A binder for this site on the PRC-barrel domain-containing protein from Candidatus Altarchaeales has a mixed surface to satisfy. Oily side chains, which favor burial, lie beside hydroxyls, charges and backbone amides, which need new partners when water is pushed away. Much of the site is made of loops.

The target sequence: MALYLSQLYGKEIVTCSGKKIGRVGDVILDTESGRVVKLALQPIGNTASAPEILKRYSINYEDVLEVGDVIIVQRGPVTVTESQSFK

The starting design, a minibinder of 93 residues: SPELEAALEAYLEDIAEKVNEGPRSPRNLAAAAEEVARERGPGLAEHIRFIAGPEDLIVRAAPSIEVEVEERDGTLIFRFRFSPERVFDMRLR

Backbone model:
């Protein structure tokens, strides 16, 4: 089954209760299976920043319940930190 | 633009060639993409990027480029659609 990565980018993520979590910043793949394994809540700019973002600011794809106009998840990330500061 | 699309296809083709010389891993894919971008033009990576995570891969494409991924009989296939009429399949073994 083909996976359409473009369908995921930029979509808003909400919990079952309607709590807004954020938006898909990046989509993370397993290269053996070609499956999506995580959704990052902010863009990953380089290999060095990937571990922190994936540890703290991501959703396990196992927790995704539905992909429509928004993505519905069973639970949010362990930690949520604003990815930008207002200046 | 047809010229940019052709350049992106050549970029992807060269990446696949380099990756297929060895193990298909996120690290090898990202390294191959970086090397090919240096050779053909760094701006190509801004349209289609490959970034290695610890055990996984990030593929990001410009909003106008649709990306599908499928594993089929051991081959990982990335399909990049540049327009309704122009599609390129990058096959990693």
């Amino acid at each position: 089954m083909a996976l359409y990565l473009s369908q995921l980018y930029g979509k808003e993520i909400v919990t079952c209760s309607g709590k807004k979590i954020g938006r898909v910043g990046d989509v993370i793949l397993d290269t053996e299976s070609g499956r999506v394994v995580k959704l990052a809540l902010q863009p990953i700019g380089n290999t060095a920043s990937a571990p922190e973002i994936l540890k703290r600011y991501s959703i396990n794809y196992e927790d995704v319940l539905e992909v429509g106009d928004v993505i519905i998840v069973q639970r949010g990330p362990v930690t949520v930190t604003e990815s930008q500061s207002f200046k | 633009s047809p010229e940019l699309e052709a350049a992106l296809e050549a970029y992807l083709e060269d990446i696949a060639e380099k990756v297929n010389e060895g193990p298909r891993s996120p690290r090898n894919l990202a390294a191959a993409a970086e090397e090919v971008a240096r050779e053909r033009g760094p701006g190509l990576a801004e349209h289609i990027r490959f970034i290695a995570g610890p055990e996984d891969l990030i593929v990001r494409a410009a909003p106008s480029i649709e990306v599908e991924v499928e594993e089929r009989d051991g081959t990982l296939i990335f399909r990049f659609r540049f327009s309704p009429e122009r599609v390129f399949d990058m096959r990693l073994r």

In the starting model, binder strand 3 runs along target L3 to L5, strand 2 lies against target D26 to T31, and strand 1 meets target I44 to T47. Binder helix 2 and strand 4 also reach the site. All structures and binding effects described here are computed, not measured. Each mutant carries one mutation in the binder and is compared with the template, meaning the best design so far.

## Glutamate to methionine at 71

E71→M, in strand 3, is predicted to boost binding. The glutamate rests against target S33 alone, whereas methionine reaches both E32 and S33. Binder V67 also gains a backbone hydrogen bond to target S6, and binder E70 now touches target M1. A flexible, neutral chain plausibly suits the neighborhood of acidic E32 better than another acid does. This mutant becomes the template.

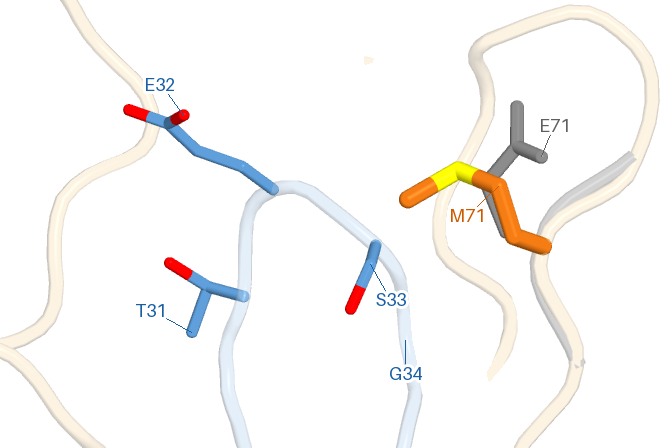
E71→M beside target T31, E32, S33 and G34, with the old side chain in gray, the new one in orange and target residues in blue. Throughout, dashed lines are the polar contacts of just the one model drawn; some don't hold up in repeat predictions, and the text doesn't count them.

## Leucine to glutamate at 57

L57→E, in strand 2, ranks far lower than the template. The leucine pairs its backbone with that of target L29 and lays its side chain on target T31. With glutamate, no reliable bound arrangement emerges, perhaps because a carboxylate is costly to remove from water here.

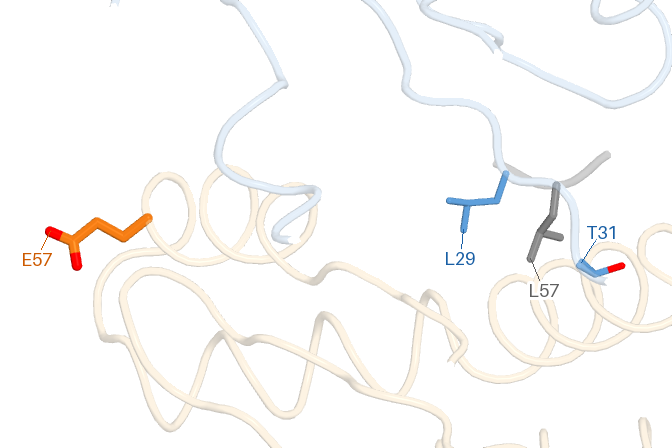
L57→E, laid onto the template's pose, with target L29 and T31.

## Leucine to phenylalanine at 57

L57→F comes out behind in the prediction. Phenylalanine keeps the backbone bond to target L29 and spreads across L29, D30 and T31. Elsewhere, however, binder A52 and V67 lose their hydrogen bonds to target T47 and S6, and the side chain of binder V69 leaves target L3. The ring may win its local contacts by nudging the rest of the binder out of place.

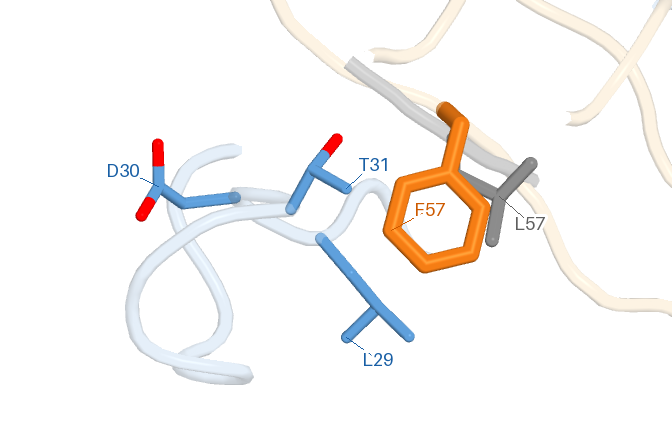
L57→F with target L29, D30 and T31.

## Leucine to threonine at 76

L76→T, in strand 4, is predicted to diminish binding sharply. The leucine is another of the side chains covering target T31, and the mutant cannot be placed on the target with confidence. Threonine is shorter and more polar, so it probably fails to supply the same nonpolar cover.

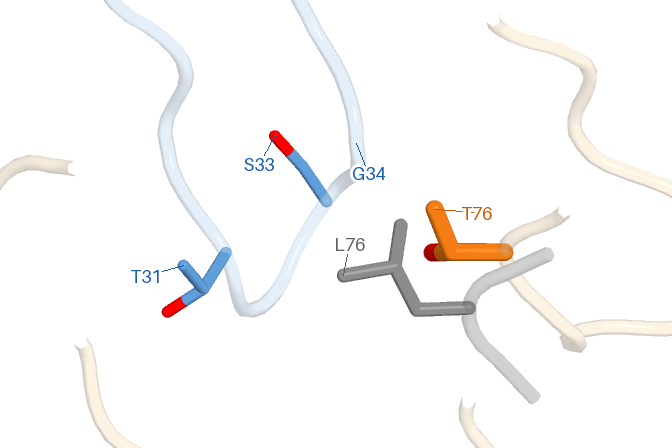
L76→T with target T31, S33 and G34.

## Glutamate to tyrosine at 70

The strand 3 mutation E70→Y falls far behind in the prediction. The glutamate lies against M1 and A2 at the start of the target chain, while the tyrosine mutant has no dependable pose. Either the added bulk or the lost charge could matter, and the contacts do not settle which.

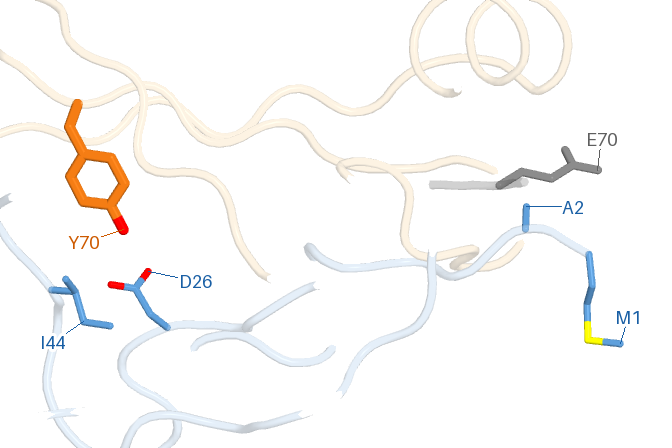
E70→Y, laid onto the template's pose, with target M1, A2, D26 and I44.

## Methionine to serine at 71

M71→S ranks lower. Serine still touches target S33 but falls short of E32. Binder V67 loses its hydrogen bond to target S6, although binder R24 gains one to the backbone of target E32. Since serine is also neutral, methionine's advantage seems to involve its length or nonpolar character.

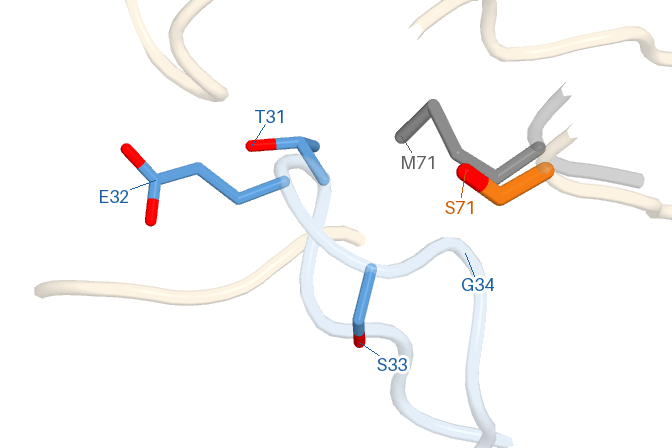
M71→S beside target T31 to G34.

## Phenylalanine to tyrosine at 78

With F78→Y, in strand 4, predicted binding diminishes greatly. The phenylalanine ring sits against target L29, and adding a single hydroxyl leaves the complex uncertain. A likely reason is that the hydroxyl enters a snug, oily space with no hydrogen-bond partner. Even a conservative mutation can be costly in such a setting.

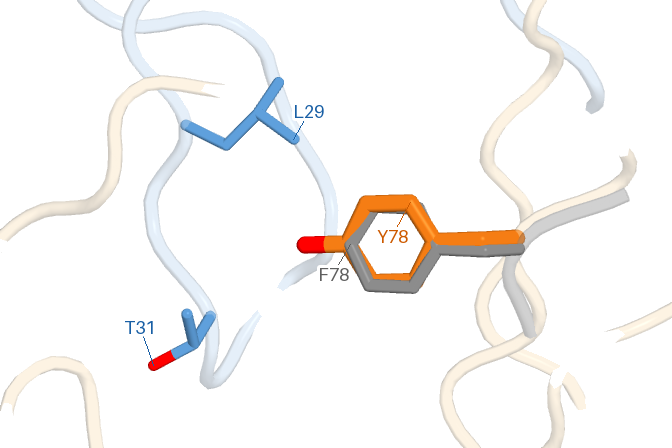
F78→Y with target L29 and T31.

## Glutamate to leucine at 68

E68→L, in strand 3, ranks about level with the template. Glutamate both touches target Y4 and hydrogen-bonds to it. Leucine gives up that bond but contacts target A2 as well as Y4, and binder E66 also meets Y4. Meanwhile binder E70 and M71 lose touch with target M1 and E32, respectively. Gains and losses appear to cancel, and the template keeps E68.

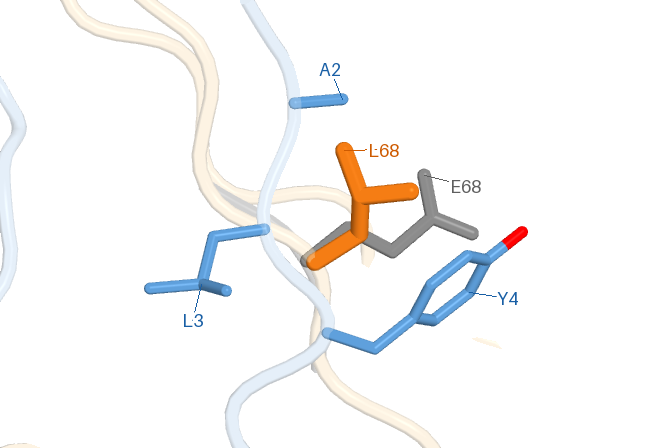
E68→L with target A2, L3 and Y4.

## Valine to alanine at 69

V69→A, also in strand 3, is predicted to diminish binding. Valine pairs its backbone with target L3 and nestles among target L3, L5 and L29. Alanine preserves the backbone bond but loses those side-chain contacts, probably leaving a hydrophobic hollow underfilled. Farther away, binder R60 gains contact with target Y9, and binder A52 loses its hydrogen bond to target T47.

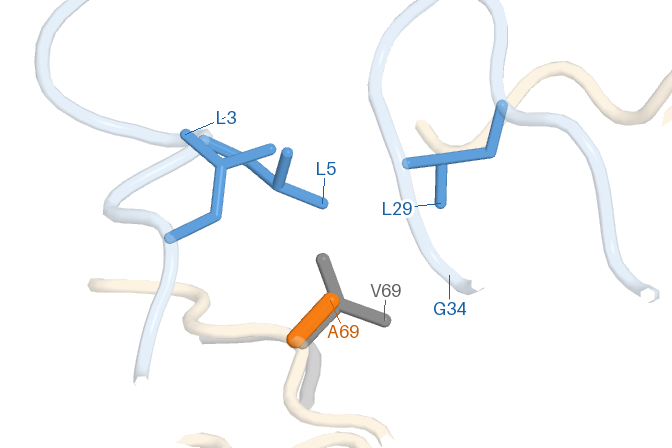
V69→A with target L3, L5, L29 and G34.

## Leucine to histidine at 76

L76→H ranks far lower. Where leucine rests on target T31, the histidine mutant yields no trustworthy interface. Histidine and threonine differ in size and shape but are both polar, which suggests that this position needs a nonpolar side chain like leucine's.

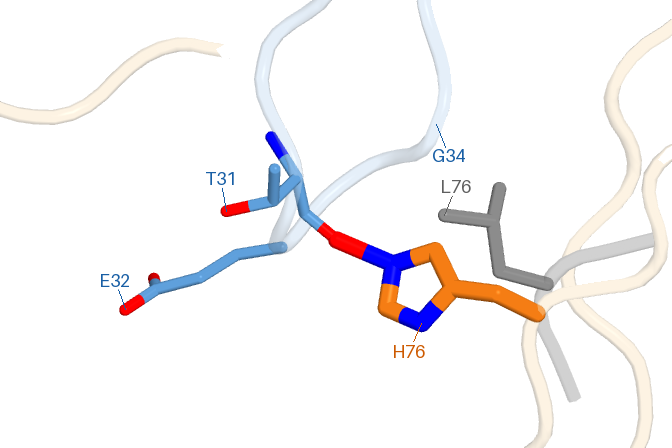
L76→H with target T31, E32 and G34.

## Proline to arginine at 26

P26→R, in helix 2, comes out far behind in the prediction. The compact proline ring touches target T31, and with arginine the binder's placement becomes unreliable. A long, charged chain may be hard to accommodate where several binder residues converge on the same threonine.

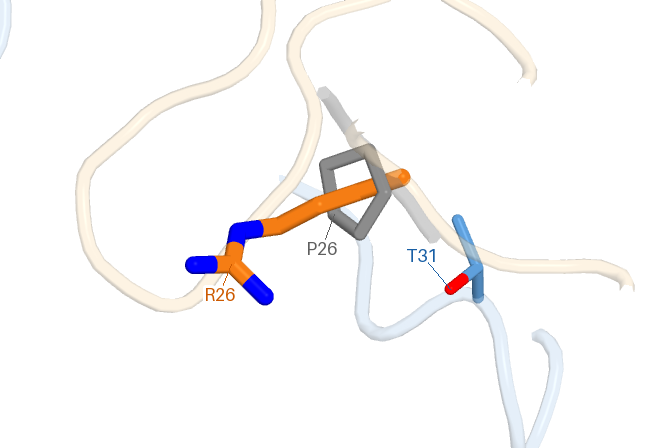
P26→R with target T31.

## Proline to isoleucine at 26

P26→I ranks lower than the template, though by less than the arginine mutant. Again the model offers no convincing pose to compare with proline's contact on target T31. Being nonpolar is apparently not enough, and proline's small size or its restraint on the backbone may be what counts.

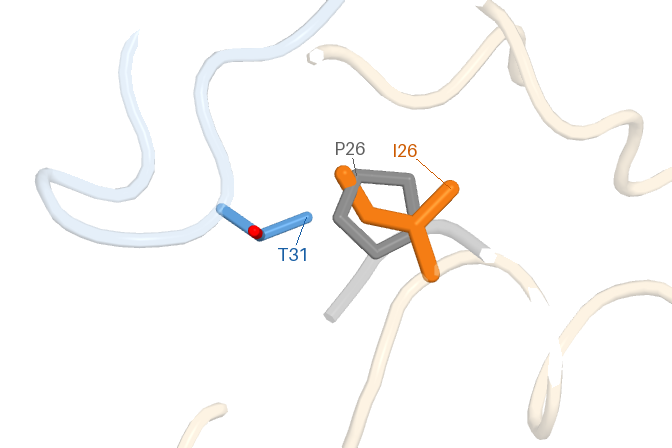
P26→I with target T31.

## Methionine to phenylalanine at 71

Predicted binding diminishes with M71→F. The ring keeps methionine's contact with target S33 but misses E32. Along the same strand, binder V69 loses both its backbone bond and its side-chain contact with target L3, and binder E70 parts from target M1. A rigid ring may disturb the strand pairing where methionine can bend to fit.

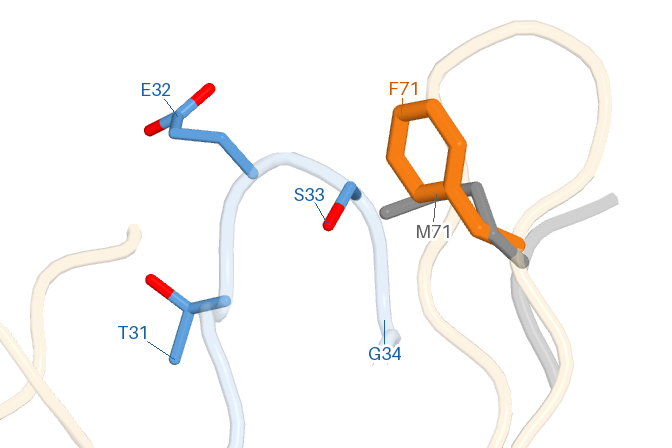
M71→F beside target T31 to G34.

## Valine to tryptophan at 69

V69→W lands far behind the template in the prediction. Valine fits among target L3, L5 and L29, whereas tryptophan gives no credible complex, presumably because it overfills the space. Read alongside the alanine mutant, this points to a hydrophobic pocket with limits on size in both directions.

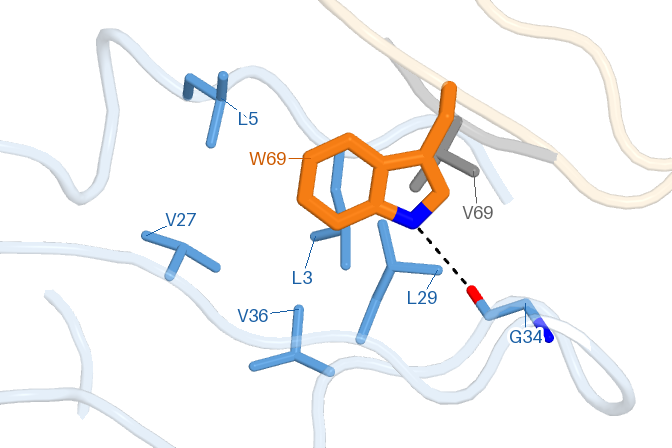
V69→W with target L3, L5, V27, L29, G34 and V36.

## Leucine to lysine at 57

L57→K is predicted to diminish binding severely. The pose is too uncertain to show whether leucine's backbone pairing with target L29 or its contact with target T31 survives. Both a positive and a negative side chain fare badly here, so the likely trouble is burying a charge of either sign.

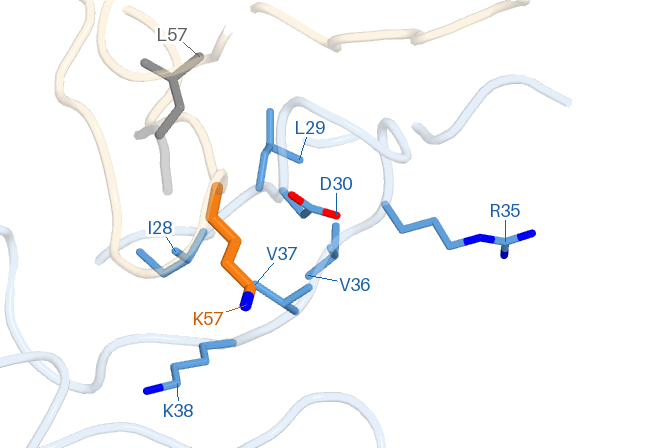
L57→K, laid onto the template's pose, with target I28 to D30 and R35 to K38.

## Glycine to threonine at 53

G53→T, in strand 1, is predicted to boost binding greatly. Glycine only grazes A50 and L54 on a target helix, while threonine settles against both. It probably fills a gap, and its branched side chain also tends to favor a strand. Binder I51 loses contact with target I44, and binder D56 now touches target L29 and lies close to the like charge of target D30. The mutant, carrying both T53 and M71, becomes the template.

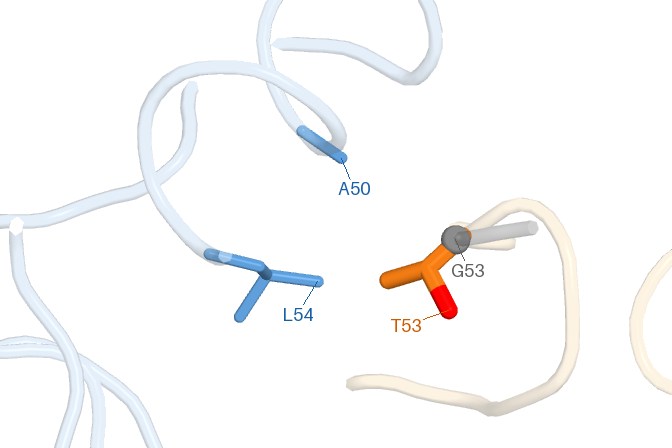
G53→T with target A50 and L54.

## Aspartate to glycine at 56

D56→G, in strand 2, comes out ahead in the prediction. Aspartate leans on target I28 and L29 but holds its negative charge near target D30. Glycine hardly reaches I28 and L29, yet it removes that charge. Binder E55 now forms a salt bridge with target K38, and binder R24 gains a backbone hydrogen bond to target T31, while binder I65 loses one to target S6. Relief from repulsion, perhaps helped by a more flexible backbone, seems to outweigh the lost contacts. The mutation is kept.

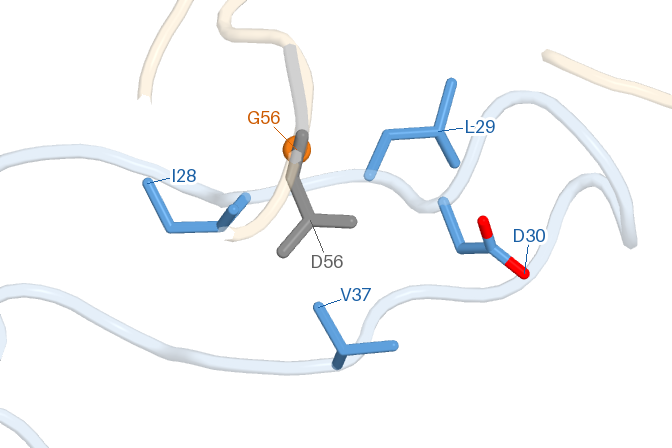
D56→G with target I28, L29, D30 and V37.

## What the target asks of a binder

The best design of the series carries G53→T + D56→G + E71→M. It ranks far higher than the starting design, and its interface is predicted with confidence.

Its sequence: SPELEAALEAYLEDIAEKVNEGPRSPRNLAAAAEEVARERGPGLAEHIRFIATPEGLIVRAAPSIEVEVEMRDGTLIFRFRFSPERVFDMRLR

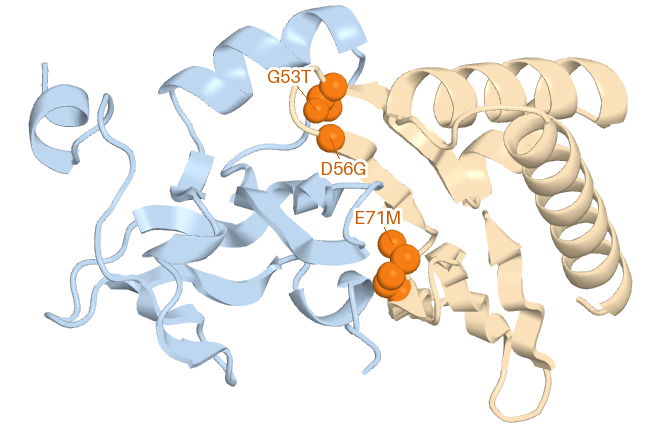
The whole final complex, with the target in pale blue, the binder in pale orange and the side chains that differ from the start as orange spheres.

The predictions favor a binder that pairs backbone to backbone along two stretches, with binder L57 against target L29, and binder V67 and V69 against target L3, L5 and S6. Closely fitted nonpolar side chains surround these bonds. Binder V69 sits among the target's leucines, binder F78 covers target L29, and binder P26, L57 and L76 gather around target T31. The modelled salt bridge from binder R60 to target D26 is present in both the starting and final designs, though no mutant tests it.

Around that core, the predictions favor a small branched side chain such as threonine at binder position 53, facing target A50 and L54, and a long, flexible, neutral one at 71. They prefer glycine to aspartate at 56, near target D30, with binder E55 pairing with target K38. Binder position 68 accepts glutamate or leucine, whereas 70 strongly prefers glutamate to tyrosine.

The binder changes they disfavor are a charge at 57, a polar group at 76 or 78, replacement of the proline at 26, a smaller side chain at 69 or 71, and a bulky ring at 57, 69 or 71.